User: The target is a sugar diacid recognition domain-containing protein from Pseudomonadota.

Target sequence: MLTLDRTLAQSIVDRAMTIIDGNVNVMDHSGVIIASGEPARIGQLHEGALLVLSRQGRVEIDAALAQQLDAVRPGVNLPLIAEGRIVGCVGLTGDPQRIGQQPELVRMAAEVMLEQAGLLRLLARDAR

Starting nanobody, numbered sequentially along the chain: QVQLQESGGGLVQAGGSLRLSCAASGNTSGIKASGWYRQAPGKERELVAGIFSSGYPFYADSVKGRFTISRDNAKNTVYLQMNSLKPEDTAVYYCAVYKRVSPYTPVVPEYWGQGTQVTVSS

Structure prediction before any mutation:
Amino acid sequence: MLTLDRTLAQSIVDRAMTIIDGNVNVMDHSGVIIASGEPARIGQLHEGALLVLSRQGRVEIDAALAQQLDAVRPGVNLPLIAEGRIVGCVGLTGDPQRIGQQPELVRMAAEVMLEQAGLLRLLARDAR
Amino acid sequence: QVQLQESGGGLVQAGGSLRLSCAASGNTSGIKASGWYRQAPGKERELVAGIFSSGYPFYADSVKGRFTISRDNAKNTVYLQMNSLKPEDTAVYYCAVYKRVSPYTPVVPEYWGQGTQVTVSS
């Protein structure tokens, strides 16, 4: 079973931030930040992630919504899907009207990294 | 530790209503969000509705417009009003909270109640 561990999550964040100018957070299936470009955020609940998990889809947080949430900046949050199920969320900070397709590209890259980790796990089991 | 006690489940006809309650006791400081999950037989547990400490509510699309979450802070109790119930809503409903134990630890998202059965007949 493929899971989103802290090491993989931080690799996703680090790689995404080489391409984009905003902060990236990765949250586990409970909405808790497990990796971030801002280490102080790790361990906090991301309220936008709970919105993603409840509607099972993209959530845009504009300035008005950010004011109604605790410690959340404007941005876009997306589910991370592996093996047909949501294993976590990825979030990008920035004005949702201006960051274009960056959130979807980051999600795609993260899902490729998840798939790669899963294949390596299967190969390790078969190599014995 | 936080203890959660659900109540209000039962058998109801389709189109009917139920109100679930989740009373929290123990060390309830630091709760960041409270919510309801459900699990139908043979299915994974899914998030149904929640309410952040600010009072902002959120809902799964499948229940939006039919379910309303609310909170009574004086009683440390969260309510889920379920209207226009459908047979598809049949499940065990669990209350859960997200809590920070101290300012230096991660939020702990997995304080759970025992569950209350909701059964909606055709």

Expert: Every structure and binding outcome here comes from computation rather than measurement.

User: What happens with R100K and E110Q, both in the binder's CDR3?

Expert: Computed binding goes up sharply, and this mutant becomes the reference. Arg100 grazes the target's Gly43 and Gln44, while lysine grazes only Gln44. Position 110 loses a negative charge and makes no lasting contact either way. Framework Leu47 gains packing on the target's Leu50, but these small changes hardly explain the gain, and neither swap can be credited alone.

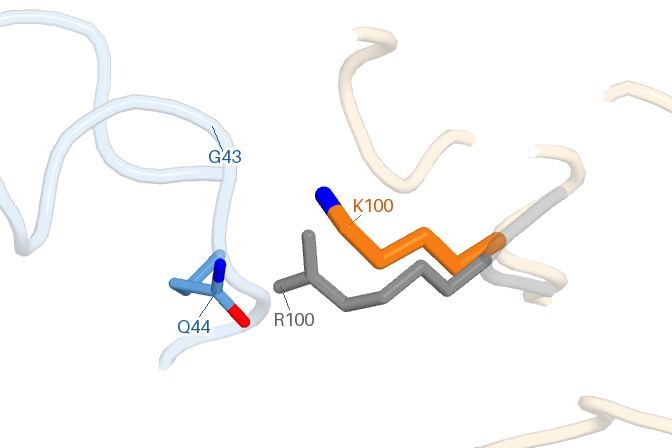
R100K beside the target's Gly43 and Gln44, with the old side chain gray, the new one orange and target residues blue. Dashes in these pictures mark polar contacts in a single prediction; a bond that most other predictions lack is treated as absent in the text.

User: And P57T, in CDR2?

Expert: It sends computed binding far up, so it joins the reference. Neither residue keeps contact with the target, yet CDR3 shifts: Val108 replaces Val107 in hydrogen bonding, backbone to backbone, with the target's Gly43 and in packing on Leu45. The binder's Pro106 gains contact with Gln44, while its Leu47 leaves Leu53. Removing a rigid proline may let the nanobody settle differently.

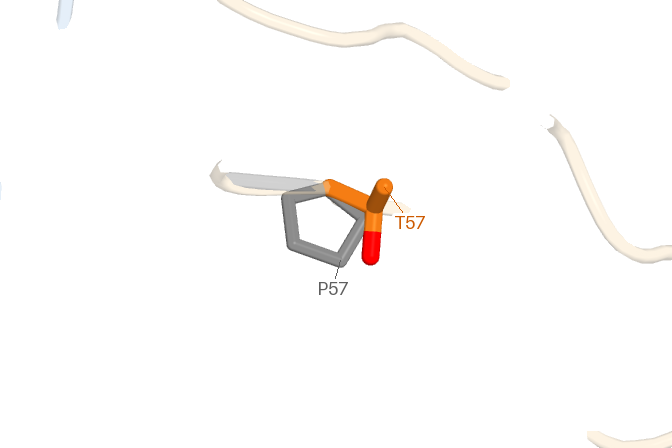
P57T, with no target residue close enough to draw.

User: What about F58W in CDR2 with Q110L?

Expert: Computed binding goes down steeply, and the reference stays. Tryptophan meets the same target helix residues as Phe58: Leu50, Leu51 and Ser54. Leu110, like glutamine, only brushes the target's Ser30, and Pro106 gains a backbone hydrogen bond with Gln44. The contacts don't explain the loss, though the larger ring may fit less well.

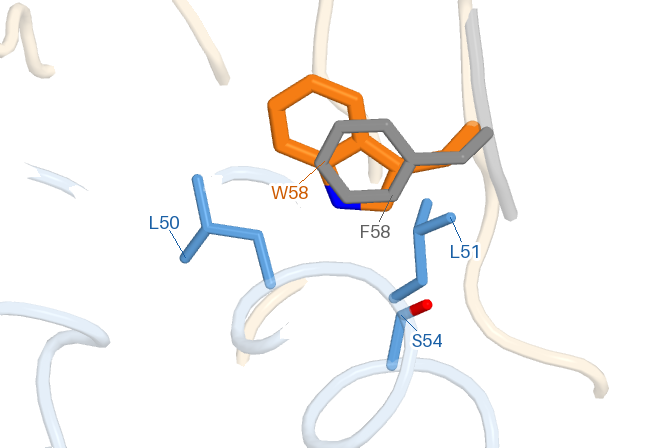
F58W with the target's Leu50, Leu51 and Ser54.

User: How do V107K and P109G fare in CDR3?

Expert: Up goes computed binding, by a clear margin, and both are carried forward. Val107 only skims the target's Gly43, whereas the longer lysine packs against it. Position 109 makes no lasting contact before or after, though glycine may loosen the loop usefully. Their separate effects are unknown.

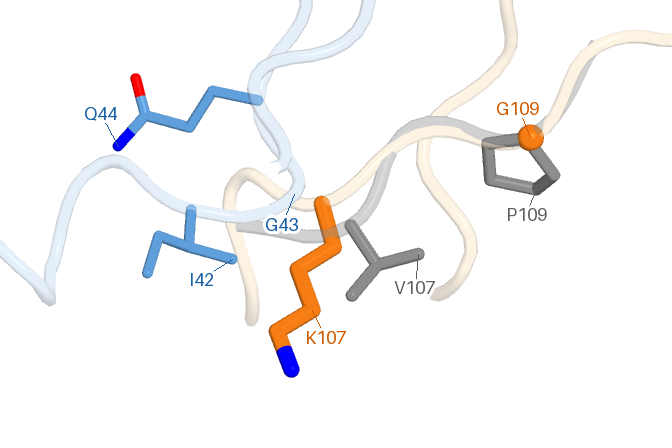
V107K and P109G near the target's Ile42, Gly43 and Gln44.

User: Next, Y98R and P106D, in the same loop?

Expert: Computed binding holds level, so neither is kept. The binder's Tyr98 hydrogen bonds to the backbone of the target's Ser30 and packs on Ser30, Val32, Leu45 and Leu50. Arginine, with its long stem and polar tip, preserves everything except the Val32 contact. Aspartate rests on the target's Gln44, as proline does.

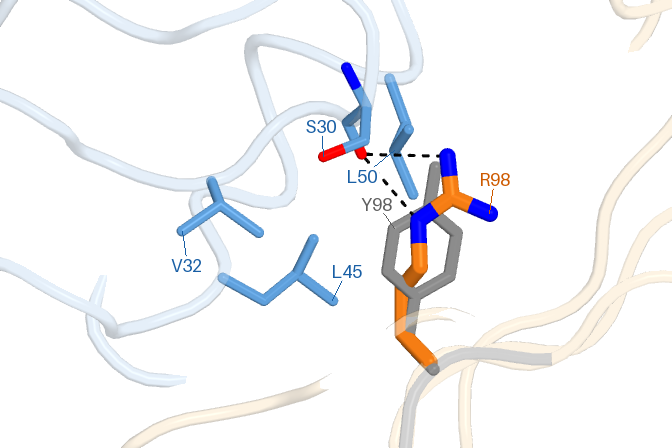
Y98R among the target's Ser30, Val32, Leu45 and Leu50.

User: What does F52W in CDR2 do alongside P106N?

Expert: The pair takes computed binding a long way down and is dropped. The binder's Phe52 lies against the target's Glu47, Leu50, Leu51 and Leu69. Tryptophan loses Leu51, suggesting that it sits awkwardly in this largely hydrophobic patch. Asn106 keeps the Gln44 contact, and the binder's Ser54 gains a hydrogen bond to the target's Gln68 backbone. The ring change is the likelier cause, but it isn't isolated.

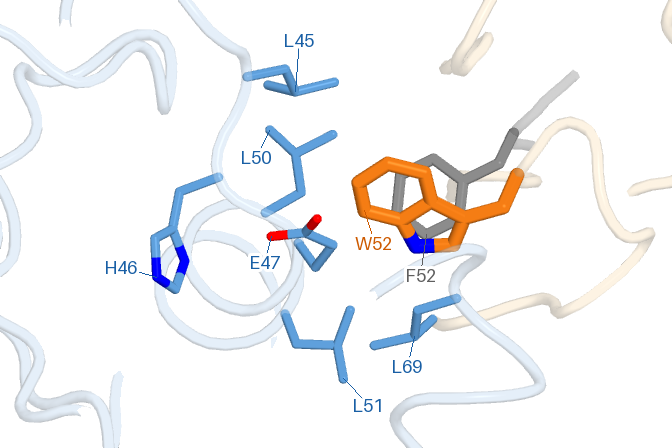
F52W with the target's Glu47, Leu50, Leu51 and Leu69.

User: And S54A with Y59F, around the binder's CDR2?

Expert: There is no real change in computed binding, and the reference stands. Alanine, like serine, only grazes the target's Gln68. Tyr59 brushes the target's Ser54, and phenylalanine brushes Arg55 as well. Each swap removes a hydroxyl that appears to do little at the interface.

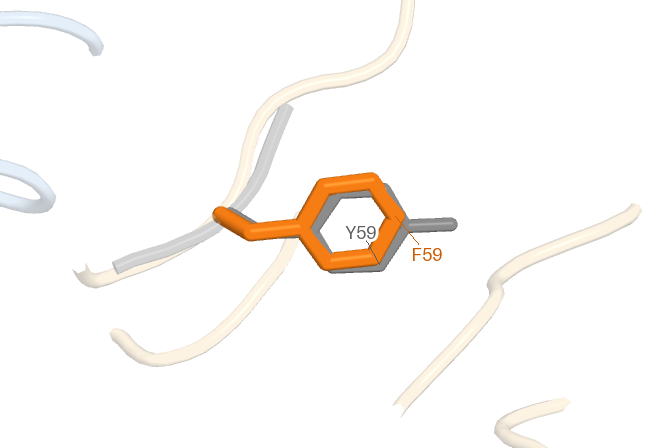
Y59F, with no target residue near enough to show.

User: Suppose the binder takes S54T and Y98L?

Expert: Computed binding stays about the same, so neither is adopted. Thr54 remains in light contact with the target's Gln68. Leu98 gives up the hydrogen bond and the packing on Ser30 and Val32, but still covers the target's Leu45 and Leu50. That hydrophobic contact may matter more than tyrosine's hydroxyl.

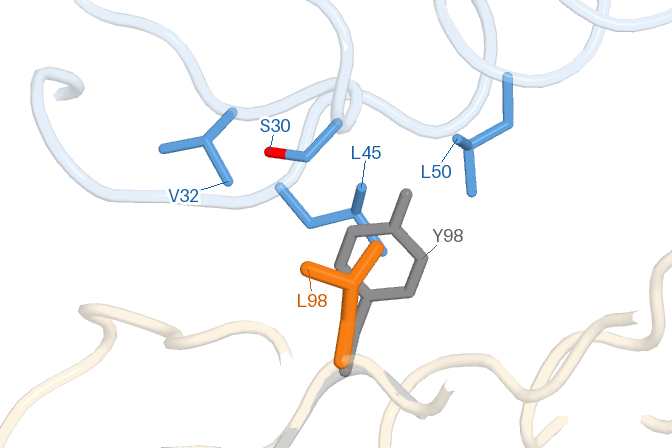
Y98L with the target's Ser30, Val32, Leu45 and Leu50.

User: What if Y98R is paired with P106E?

Expert: This mutant leaves computed binding roughly where it is and isn't kept. Arg98 retains the target's Ser30 and Leu45, including the hydrogen bond, but loses Val32 and Leu50, so even the Leu50 contact looks dispensable here. Glu106 packs on the target's Gln44 and brings a like charge near Asp70, with no evident net cost.

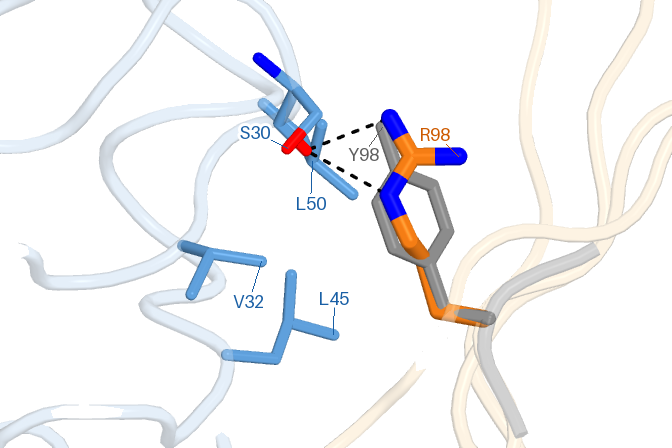
Y98R beside the target's Ser30, Val32, Leu45 and Leu50.

User: How about P106V and K107N?

Expert: Computed binding barely moves, leaving the reference in place. Valine takes over proline's packing on the target's Gln44. Asparagine trades lysine's packing on Gly43 for glancing contact with Ile42 and Gly43. This stretch of CDR3 seems to accept varied side chains.

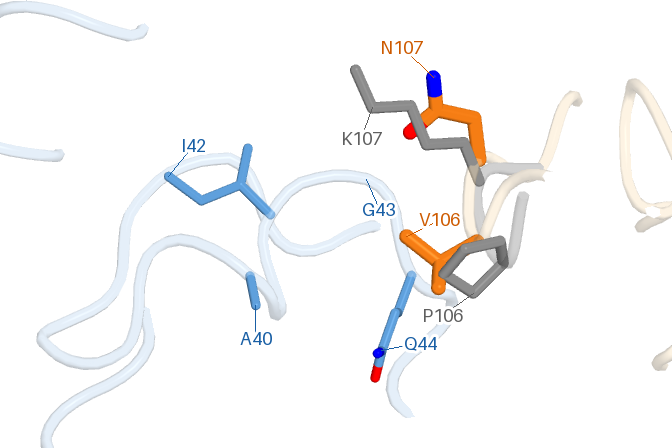
P106V and K107N along the target's Ala40, Ile42, Gly43 and Gln44.

User: What comes of A33I in CDR1 with Y56G in CDR2?

Expert: Computed binding goes down heavily, and both are discarded. Ala33 just reaches the target's Leu45 and Leu50, while isoleucine packs on both and on Glu47. Glycine forfeits all of Tyr56's packing on the target's Leu65, Gln68 and Leu69, although the binder's Ser54 gains a hydrogen bond to the Gln68 backbone. Losing the ring probably hurts, but crowding by isoleucine could contribute.

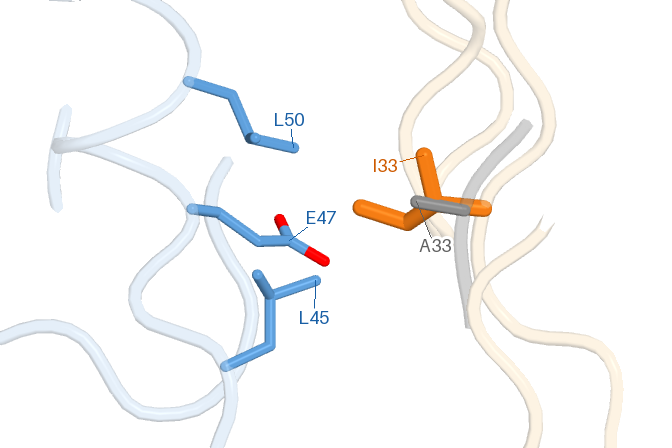
A33I against the target's Leu45, Glu47 and Leu50.

User: And F58V alone?

Expert: With this swap computed binding clearly goes down, so Phe58 stays. Valine still packs on the target's Leu51 and Ser54 but no longer reaches Leu50. Being hydrophobic is apparently not enough: the side chain seems to need phenylalanine's reach and shape.

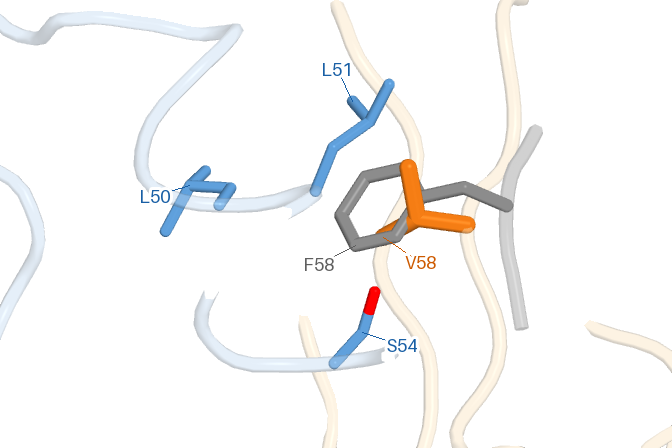
F58V with the target's Leu50, Leu51 and Ser54.

User: What about two aromatic swaps, Y98W and Q110F?

Expert: Computed binding is essentially unchanged, and the reference remains. Trp98 keeps the hydrogen bond to the target's Ser30 and the packing on Leu45 and Leu50, but stops packing on Ser30 and Val32. Phe110 packs on Ser30, which glutamine only grazes. There seems to be room for bulk here, without any net reward.

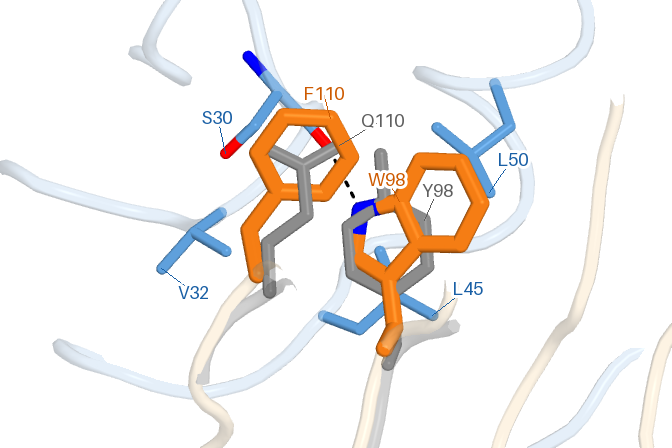
Y98W and Q110F near the target's Ser30, Val32, Leu45 and Leu50.

User: How does the binder fare with F52V and V108I?

Expert: Computed binding goes far down, and the mutant is set aside. No reliable bound arrangement is predicted, so its contacts are unknown. Valine is probably too short to span the target's Glu47, Leu50, Leu51 and Leu69 as Phe52 does. Isoleucine adds just one carbon at position 108, which holds Gly43 and Leu45 in the reference, but this pair cannot separate the effects.

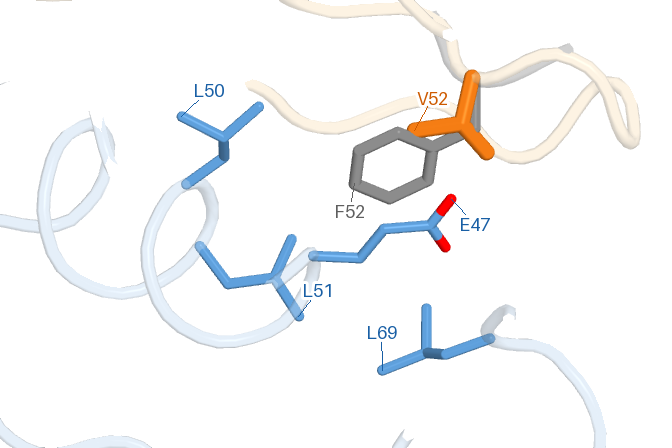
F52V, overlaid on the reference's pose, with the target's Glu47, Leu50, Leu51 and Leu69.

User: And F52W together with F58V?

Expert: They bring computed binding sharply down, and neither is kept. The prediction gives no trustworthy placement on the target. In the reference both phenylalanines press on the target's Leu50 and Leu51, so enlarging one while shrinking the other plausibly disrupts a shared hydrophobic core.

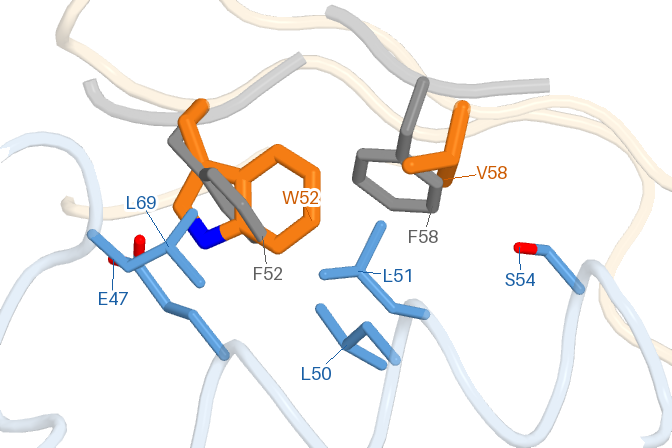
F52W and F58V with the target's Glu47, Leu50, Leu51, Ser54 and Leu69.

User: What about F58P with Y98L?

Expert: Down goes computed binding, by a large margin, so the reference holds. The mutant's position on the target is too uncertain to read contacts from. Since Y98L is tolerated alongside S54T, suspicion falls on proline, which removes the ring covering the target's Leu50, Leu51 and Ser54 and may distort the binder's backbone.

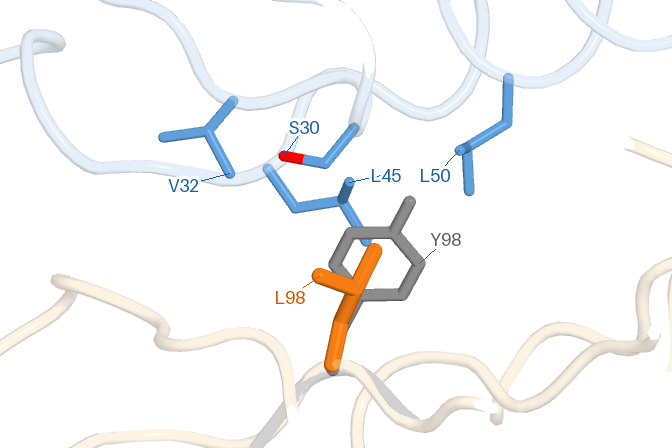
Y98L shown with the target's Ser30, Val32, Leu45 and Leu50.

User: And the binder's S54N with V108I?

Expert: Computed binding comes out about even, so neither is adopted. Asn54 turns a glancing contact into a hydrogen bond with the target's Gln68 backbone. Ile108 keeps the Gly43 backbone bond and Leu45 packing and adds Gln44, while Lys107 stops packing on Gly43. This tolerance of isoleucine points to F52V as the cause of the earlier drop.

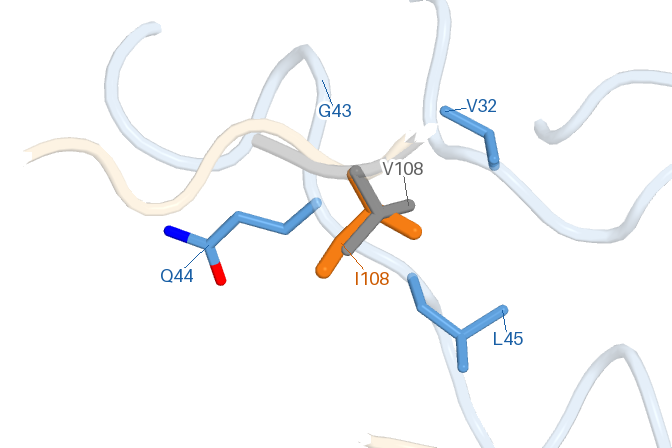
V108I with the target's Val32, Gly43, Gln44 and Leu45.

User: Which design is best overall, and what does this target want?

Expert: The reference carrying P57T, R100K, V107K, P109G and E110Q is best, with computed binding far above the start and a confidently predicted interface.

Its sequence: QVQLQESGGGLVQAGGSLRLSCAASGNTSGIKASGWYRQAPGKERELVAGIFSSGYTFYADSVKGRFTISRDNAKNTVYLQMNSLKPEDTAVYYCAVYKKVSPYTPKVGQYWGQGTQVTVSS

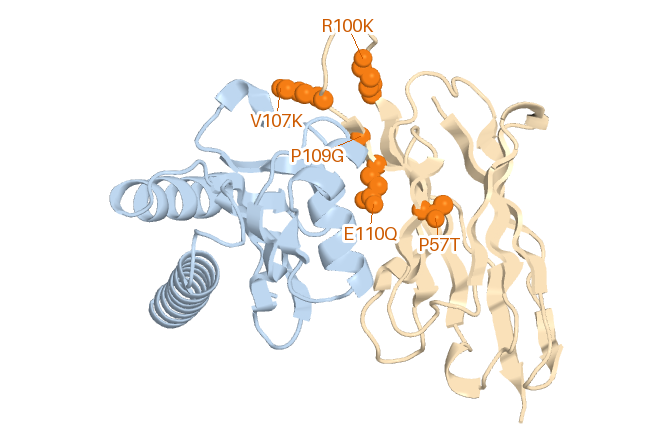
The whole final complex, target pale blue and binder pale orange, with side chains changed from the start as orange spheres.

The predictions favor an aromatic CDR2 against the target's leucines: Phe52 and Phe58 on Leu50 and Leu51, and Tyr56 on Leu65, Gln68 and Leu69. They also favor threonine over proline at binder position 57, apparently through an indirect effect.

In CDR3, valine or isoleucine at 108 covers the target's Leu45 while its backbone bonds to Gly43. Position 98 accepts several sizeable side chains, all reaching Leu45, and binder positions 54 and 106 look permissive. The binder's Lys32 forms a salt bridge with the target's Asp70, Glu46 hydrogen bonds to Gln56, Glu44 packs on Arg85, and Leu47 packs on Leu50 and Ser54, though no swap tests these.

Avoid enlarging or shrinking either phenylalanine, or stripping away Tyr56's ring. Every mutant that does so lowers computed binding, although only F58V shows this on its own.